Recognition of a Salmonella oxidoreductase by an antibody Fv

An asparagine at the end of a helix marks this site on an Ldh family oxidoreductase from Salmonella enterica. Its amide can both donate and accept hydrogen bonds, and around it lie aspartates, arginines and a small nonpolar patch of isoleucine and proline.

Target sequence: MKVAFEELKGAFYRVLRSRNIAEDTADACAEMFARTTESGVYSHGVNRFPRFIQQLDNGDIIPDAKPQRVTSLGAIEQWDAQRAIGNLTAKKMMDRAIELASDHGIGLVALRNANHWMRGGSYGWQAAEKGYIGICWTNSIARSE

Starting antibody Fv: VH: EVQLVQSGAEVKKPGESLKISCKGSGYTFTLYQIHWVRQAPGQRLEWMGSINPNDGETAYNQKFKDRFVFSLDTSVSTAYLQISSLKAEDTAVYYCARVNVSALDYWGQGTTVTVSS VL: DIQMTQSPSSVSASVGDRVTITCSASQGDVLVINWYQQKPGKAPKLLIYHNNKLQSGVPSRFSGSGSGTDFTLTISSLQPEDFATYYCQYVHRSTLTFGGGTKLEIK

Structure prediction before any mutation:
Amino acid sequence: MKVAFEELKGAFYRVLRSRNIAEDTADACAEMFARTTESGVYSHGVNRFPRFIQQLDNGDIIPDAKPQRVTSLGAIEQWDAQRAIGNLTAKKMMDRAIELASDHGIGLVALRNANHWMRGGSYGWQAAEKGYIGICWTNSIARSE
Amino acid sequence: EVQLVQSGAEVKKPGESLKISCKGSGYTFTLYQIHWVRQAPGQRLEWMGSINPNDGETAYNQKFKDRFVFSLDTSVSTAYLQISSLKAEDTAVYYCARVNVSALDYWGQGTTVTVSS
Amino acid sequence: DIQMTQSPSSVSASVGDRVTITCSASQGDVLVINWYQQKPGKAPKLLIYHNNKLQSGVPSRFSGSGSGTDFTLTISSLQPEDFATYYCQYVHRSTLTFGGGTKLEIK
Repeated sequence: MKVAFEELKGAFYRVLRSRNIAEDTADACAEMFARTTESGVYSHGVNRFPRFIQQLDNGDIIPDAKPQRVTSLGAIEQWDAQRAIGNLTAKKMMDRAIELASDHGIGLVALRNANHWMRGGSYGWQAAEKGYIGICWTNSIARSE
Repeated sequence: EVQLVQSGAEVKKPGESLKISCKGSGYTFTLYQIHWVRQAPGQRLEWMGSINPNDGETAYNQKFKDRFVFSLDTSVSTAYLQISSLKAEDTAVYYCARVNVSALDYWGQGTTVTVSS
Repeated sequence: DIQMTQSPSSVSASVGDRVTITCSASQGDVLVINWYQQKPGKAPKLLIYHNNKLQSGVPSRFSGSGSGTDFTLTISSLQPEDFATYYCQYVHRSTLTFGGGTKLEIK
């Protein structure tokens, strides 16, 4: 429901802003959690948000961290996420892979020191919306959540 | 305005127990962990542990996992530190503080505990 | 475990001086360091959070910097009210650790 979405996003945003998360980051993060909840994936939306806040407070997630490229070989890059916000980082890395694919016909980005992506399917749809095939995987059991 | 208000000073004898309260106001209490910090006279700050009001989950510094218990009453936005079997070395100031993204941004005024025979 | 060494343990300085206090980590991964001021008989007060961000109400003469294993708190022009003990702190896997403290005496 559109009304429920805007109310949920607003609540997430206010909590994130109370934690001194920058406005653009808080807006993007709140949107992703609200969309995941709206789509009915509650385990990675509204039900996951308290743990996300706990991870911020515990130092597992560093909200100001920015992913850093480690190596580049044509269409293939390796990046260090620096324990940045997982879902926002995964979105940025898929955008980068799409950019590489537009230049080379294929793009591949590997990521280390990453936090939970929340909804893994979001990034496949991100690629599909731009006319690409997106393939994603992660090691969810070994993560320090 | 965010405030953490602690219960008053305590003078106790060895073997007794006490319970320190820490009441939060001006914010949504269940959204922030409460951390307990000890400072013996003339000494450094020492982290004791934390409690998460959202689910009651605790974490204790190994040094404080005996005799020290964290608890909550979320209906009155209050965290508690209970110390049993008091010893002279428990003489210290005890602070509560709330965490905000790894930083302790608001602190209680401290509760001075004196344990002497 | 990451060990944090705060230095110096004490420093004596004059009003107007530039003062630098350091925290050094035993291992260099990405760390988030916070700084606190504690005046005698008072609760600690957050000064700098997340390495270099100034807490609301803290004078701009305070600044934080550093990366890797070395982090600093700088007071650019010491004022009489800056007499206090200063602590660094980090959190890792739900465990908070304070540095040993630096006592700043104004002379």

All structures and binding outcomes here are computational estimates, and none has been measured. Numbering runs sequentially along each chain. Antibody residues are labelled heavy-chain or light-chain, and unlabelled residues belong to the target.

In the starting model, that asparagine, Asn58, sits between heavy-chain Gln33 and light-chain CDR-L3. Heavy-chain CDR-H3 spans Arg19 and Asp57, while light-chain CDR-L1 covers Ile62. Each candidate is built on and compared with the template, the best design so far.

The first candidate combines heavy-chain L31E with light-chain L31K. The heavy-chain leucine, in CDR-H1, hydrogen-bonds to Arg19 through its backbone, and the light-chain leucine, in CDR-L1, has no steady contact. Given these mutations, the model expects improved binding, and the candidate becomes the template. Heavy-chain Glu31 keeps the backbone bond. Light-chain Lys31 lies against Ile62 and Gln82, although it approaches the like charge of Arg83 and light-chain Val30 loses a backbone bond to that arginine. The lysine's reach may help, but either mutation could be responsible.

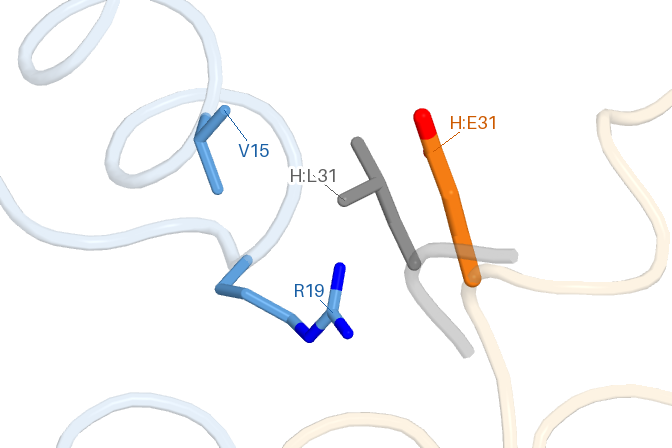
Heavy-chain L31E beside Val15 and Arg19, with the old side chain in gray, the new one in orange and target residues in blue. These views use one predicted model apiece and draw its polar contacts as dashes; the description keeps to bonds found in a majority of the models.

Heavy-chain N100L is next paired with light-chain S94D. The asparagine, in CDR-H3, rests on Arg19, and the serine, in CDR-L3, bonds to Asn58 through both backbone and side chain. The predicted effect on affinity is strongly detrimental, and the template stands. No reliable pose emerges, so there are no new contacts to inspect. A carboxylate may be unwelcome near Asp57 and Asp60, or leucine may suit the polar surroundings of Arg19 poorly.

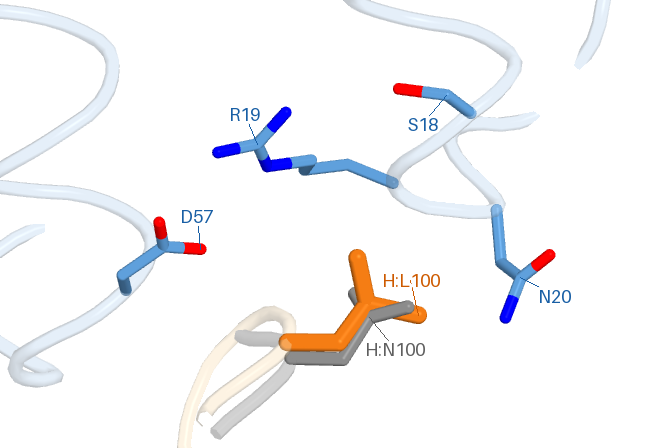
Heavy-chain N100L with Ser18, Arg19, Asn20 and Asp57.

Light-chain Q55E/H92R changes a CDR-L2 glutamine with no steady contact and a CDR-L3 histidine that only grazes Asn58 and Arg83. Predicted affinity improves, and both mutations are carried forward. Light-chain Arg92 forms a salt bridge with Asp60 and a backbone bond with Asn58, and lies against Arg83 despite their shared charge. Light-chain Arg93 gains a backbone bond to Asp60, while heavy-chain Tyr32 loses a bond to Arg19. Since light-chain Glu55 remains out of contact, the salt bridge is the likelier explanation, though it is not tested alone.

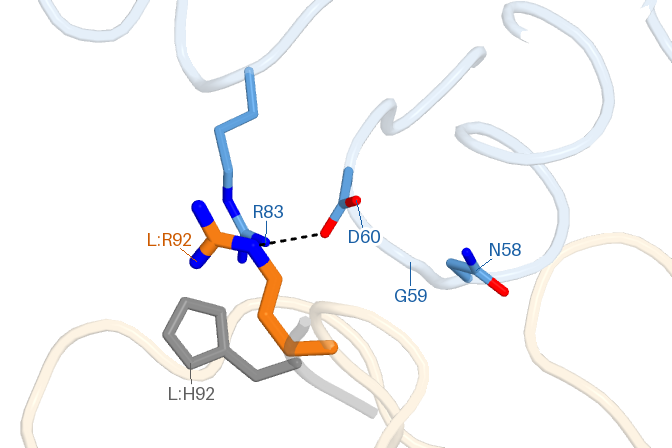
Light-chain H92R with Asn58, Gly59, Asp60 and Arg83.

Light-chain R93S/S94T alters the next two positions of that loop. The arginine's backbone bonds to Asn58 and Asp60, and the serine bonds to Asn58. One would expect this variant to bind far more weakly than the template, and it is set aside. Light-chain Ser93 keeps the backbone bonds and adds a side-chain bond to Asp60, but light-chain Thr94 hardly reaches Asn58. The pose shifts, light-chain Arg92 loses its salt bridge and backbone bond, and heavy-chain Tyr32 loses its bond to Ser18. The local gain apparently cannot offset the wider rearrangement.

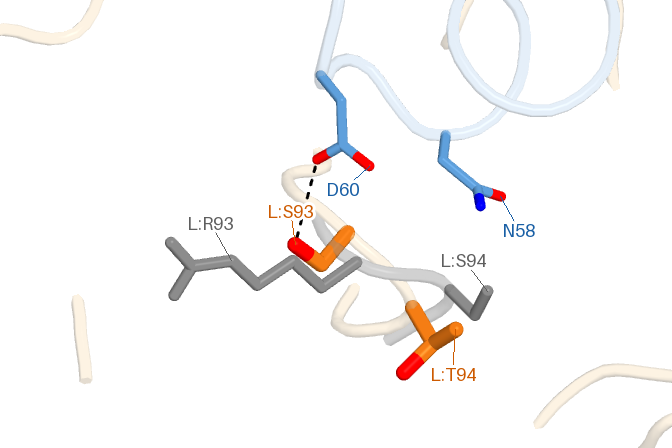
Light-chain R93S/S94T with Asn58 and Asp60.

Heavy-chain N100W comes with light-chain R92K. In the template, the asparagine rests on Arg19 and bonds to the Ser18 backbone, while the arginine pairs with Asp60 and contacts Asn58 and Arg83. Modelled binding worsens, so neither is kept. Heavy-chain Trp100 preserves the old contacts and reaches Asn20, which also gains a bond from light-chain Tyr49, but heavy-chain Val101 leaves Pro63. Light-chain Lys92 merely brushes Asn58. Positive charge alone seems insufficient here, perhaps because lysine lacks arginine's broad, flat guanidinium group.

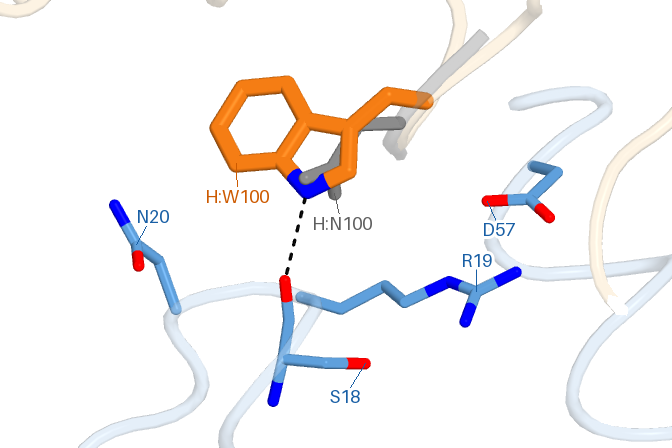
Heavy-chain N100W with Ser18, Arg19, Asn20 and Asp57.

Another candidate joins heavy-chain E31T, at the backbone contact with Arg19, to light-chain R92A, at the salt bridge with Asp60. The model expects diminished binding, and the template is retained. Heavy-chain Thr31 keeps the backbone bond. Light-chain Ala92 is too short to reach Asp60, and light-chain Arg93 loses its backbone bond to Asn58. The visible losses point toward the missing arginine, although the glutamate's charge could also matter.

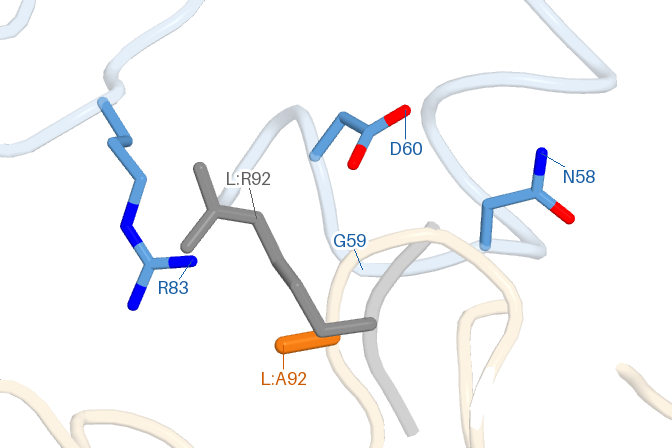
Light-chain R92A with Asn58, Gly59, Asp60 and Arg83.

Heavy-chain V101W accompanies light-chain R92Q, which again replaces the partner of Asp60. The valine, in CDR-H3, nestles among Arg19, Leu56 and Pro63 and bonds to Asp57 through its backbone. The computed effect on affinity is severely detrimental, and the candidate is dropped. The model cannot place it with confidence. An indole is plausibly too large for the valine's niche, and glutamine cannot form a salt bridge.

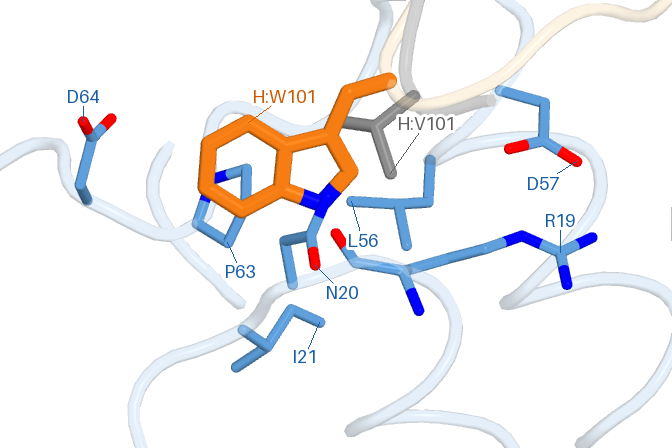
Heavy-chain V101W among Arg19, Leu56, Asp57 and Pro63.

Light-chain V32N/S94N replaces a CDR-L1 valine lying on Ile62 and the serine bonded to Asn58. Predicted affinity is roughly maintained, and the template stays. Light-chain Asn32 has little contact with Ile62, while light-chain Asn94 rests on Asn58 and bonds to its backbone. Light-chain Asp29 gains a salt bridge with Arg83, but light-chain Arg92 loses its salt bridge and backbone bond, and heavy-chain Tyr32 releases Ser18. Gains and losses may cancel, which suggests that the Asp60 bridge can be compensated for.

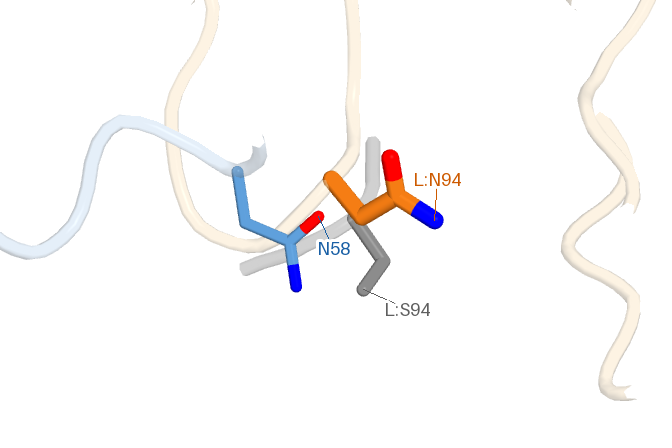
Light-chain S94N beside Asn58.

Light-chain V32Y/V91I enlarges the valine on Ile62 and a CDR-L3 valine on Asn58. One would expect tighter binding from this variant, which becomes the template. Light-chain Tyr32 spreads across Ile62, Pro63 and Asp64 and hydrogen-bonds to the aspartate, while light-chain Ile91 stays against Asn58. Tyrosine plausibly suits a nonpolar patch that ends in a carboxylate, although the isoleucine may share the credit.

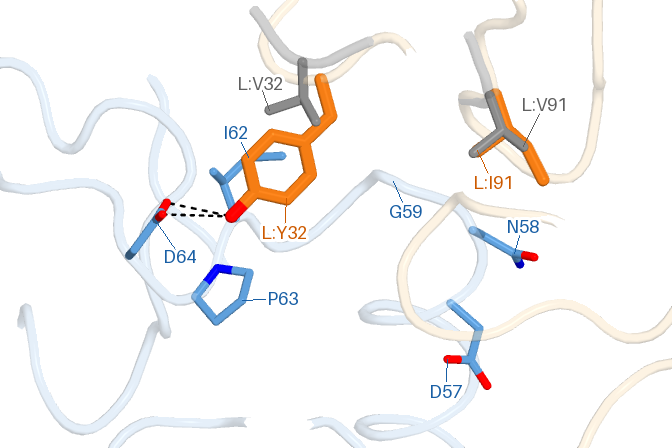
Light-chain V32Y/V91I with Asn58, Ile62, Pro63 and Asp64.

Heavy-chain Y32W is combined with light-chain S94T. This CDR-H1 tyrosine bonds to Ser18 and lies on Arg19, and the serine bonds to Asn58. Modelled binding holds about steady, and neither mutation is adopted. Heavy-chain Trp32 trades the hydrogen bond for packing on Ser18 and Arg19, heavy-chain Val101 picks up Leu56, and light-chain Thr94 again only skims Asn58. Threonine is thus tolerated in this setting, which hints that light-chain R93S, or the combination, caused the earlier large loss.

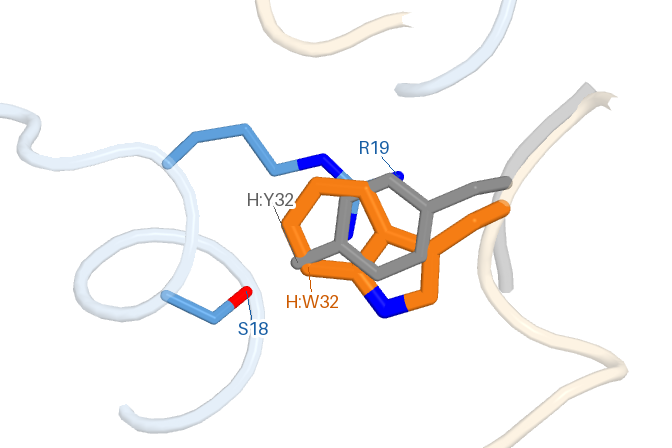
Heavy-chain Y32W with Ser18 and Arg19.

Heavy-chain N54W changes a CDR-H2 asparagine at the fringe of Pro50, and light-chain R92Q changes the arginine paired with Asp60. Given this pair, the model expects weaker binding, and the template is unchanged. Heavy-chain Trp54 settles on Pro50 and heavy-chain Val101 contacts Leu56, but light-chain Gln92 keeps only a faint contact with Asn58. The extra packing seems not to repay the loss of the arginine.

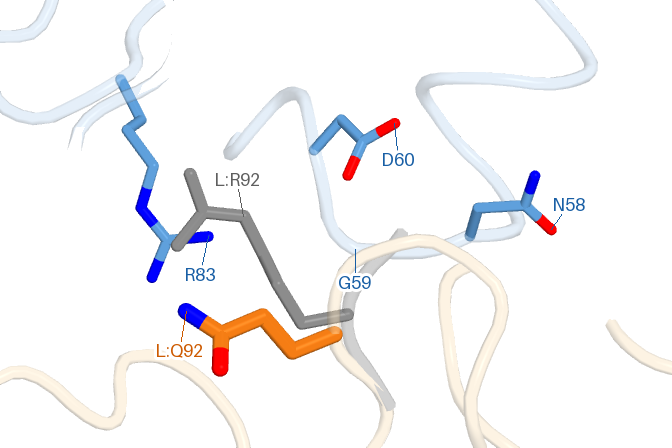
Light-chain R92Q with Asn58, Gly59, Asp60 and Arg83.

Heavy-chain S102I is paired with light-chain Y32F. The CDR-H3 serine makes a backbone-to-backbone bond with Asp57, and the tyrosine covers Ile62 and Pro63 while bonding to Asp64. The predicted effect on affinity is highly detrimental, and both are discarded. No dependable pose is found. A branched side chain may crowd the close approach to Asp57, and phenylalanine lacks the hydroxyl that serves Asp64.

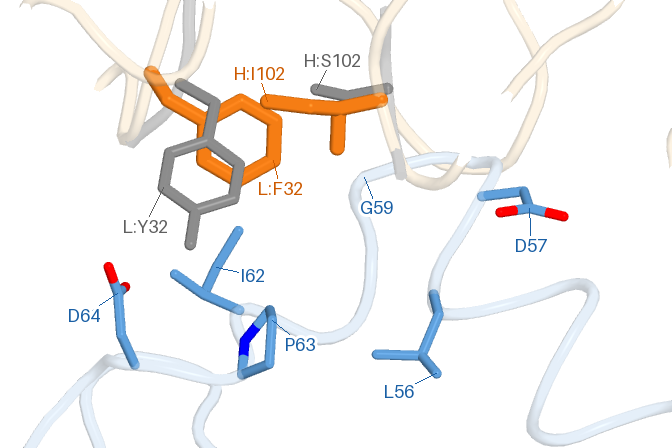
Light-chain Y32F and heavy-chain S102I laid onto the earlier design's pose, with Asp57, Ile62, Pro63 and Asp64.

Heavy-chain V99H comes with light-chain K31A. The CDR-H3 valine lies against Asp57, while the lysine now contacts Ile62, Gln82 and Arg83 and bonds to the glutamine. Predicted affinity falls steeply, and the template stands. The complex is again too uncertain to read. Alanine cannot match the lysine's reach, and histidine may fit poorly beside Asp57, but the two effects cannot be separated.

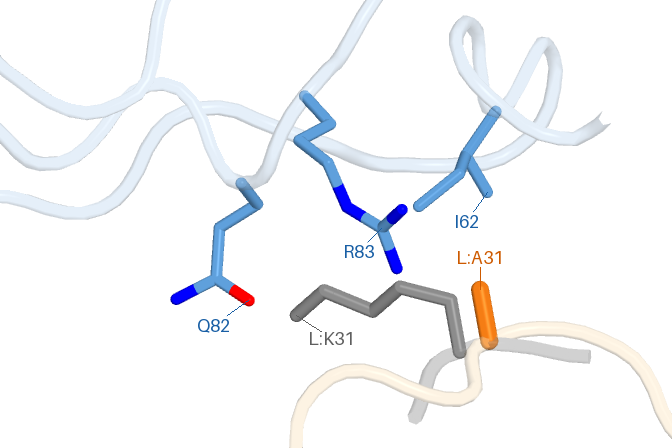
Light-chain K31A with Ile62, Gln82 and Arg83.

Heavy-chain Q33Y/V101W replaces the CDR-H1 glutamine bonded to Asn58 and the valine that contacts Arg19, Pro63 and Asp57. One would expect much weaker binding, and the candidate is not kept. As with the earlier heavy-chain Trp101 variant, no convincing pose results. The recurrence supports a size limit at that position, though losing the glutamine's amide may contribute.

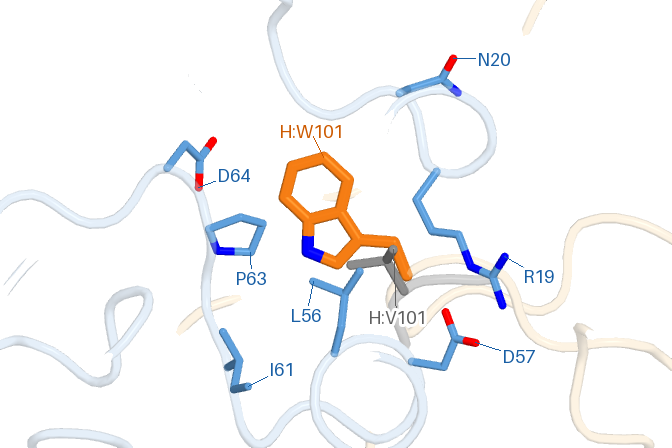
Heavy-chain V101W with Arg19, Leu56, Asp57 and Pro63.

Light-chain Y32F/R93Q alters the tyrosine spanning Ile62 to Asp64 and the arginine whose backbone bonds to Asp60. Computed binding worsens, and the template remains. Light-chain Phe32 only grazes Asp64, and light-chain Gln93 only grazes Asn58. Heavy-chain Tyr32 loses its bond to Ser18, heavy-chain Ser102 its bond to Asp57, and light-chain Lys31 its packing on Gln82. The hydroxyl may anchor the ring, although the arginine's removal could also loosen the interface.

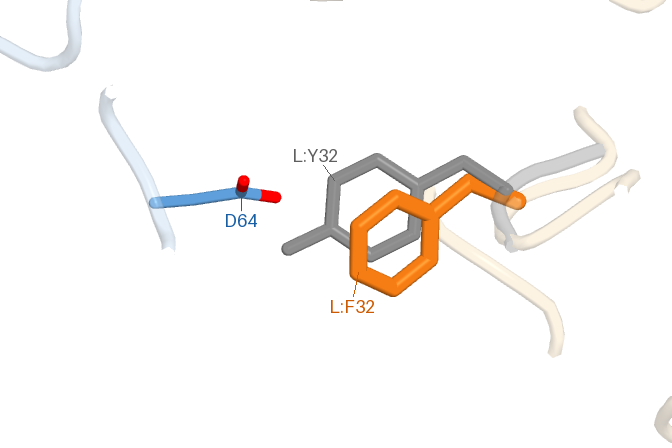
Light-chain Y32F beside Asp64, with the old binder laid onto the new pose.

The best design carries heavy-chain L31E and light-chain L31K/V32Y/Q55E/V91I/H92R. It is predicted to bind far better than the starting Fv, with moderate confidence in the modelled interface.

Final antibody Fv: VH: EVQLVQSGAEVKKPGESLKISCKGSGYTFTEYQIHWVRQAPGQRLEWMGSINPNDGETAYNQKFKDRFVFSLDTSVSTAYLQISSLKAEDTAVYYCARVNVSALDYWGQGTTVTVSS VL: DIQMTQSPSSVSASVGDRVTITCSASQGDVKYINWYQQKPGKAPKLLIYHNNKLESGVPSRFSGSGSGTDFTLTISSLQPEDFATYYCQYIRRSTLTFGGGTKLEIK

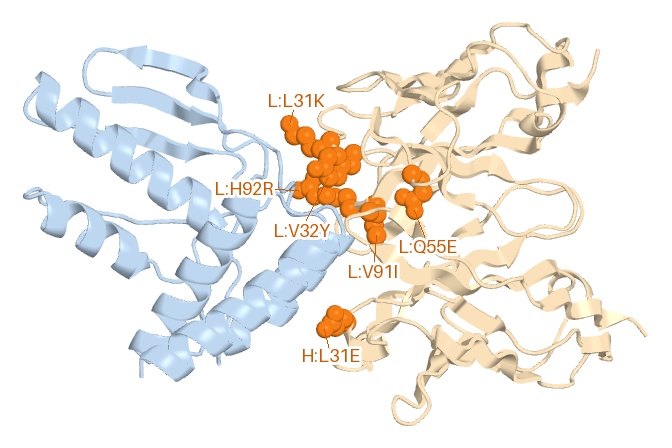
The whole final complex, with the target in pale blue, the binder in pale orange and side chains that differ from the start as orange spheres.

Bearing in mind that every mutation was tested with a partner, the predictions favor polar contacts around Asn58, from heavy-chain Gln33 and light-chain Ser94, with arginine at light-chain 92 to pair with Asp60 and light-chain Arg93 retained beside it. They favor tyrosine at light-chain 32, covering Ile62 and Pro63 and bonding to Asp64, and a long lysine at light-chain 31 reaching Gln82. Across Arg19 and Asp57 they favor compact heavy-chain residues, Val99, Asn100, Val101 and Ser102, while heavy-chain 32 appears to accept tyrosine or tryptophan. They argue against added bulk in CDR-H3, especially tryptophan at heavy-chain 101, against replacing either CDR-L3 arginine or removing the light-chain Tyr32 hydroxyl, and, more tentatively, against an acidic residue at light-chain 94.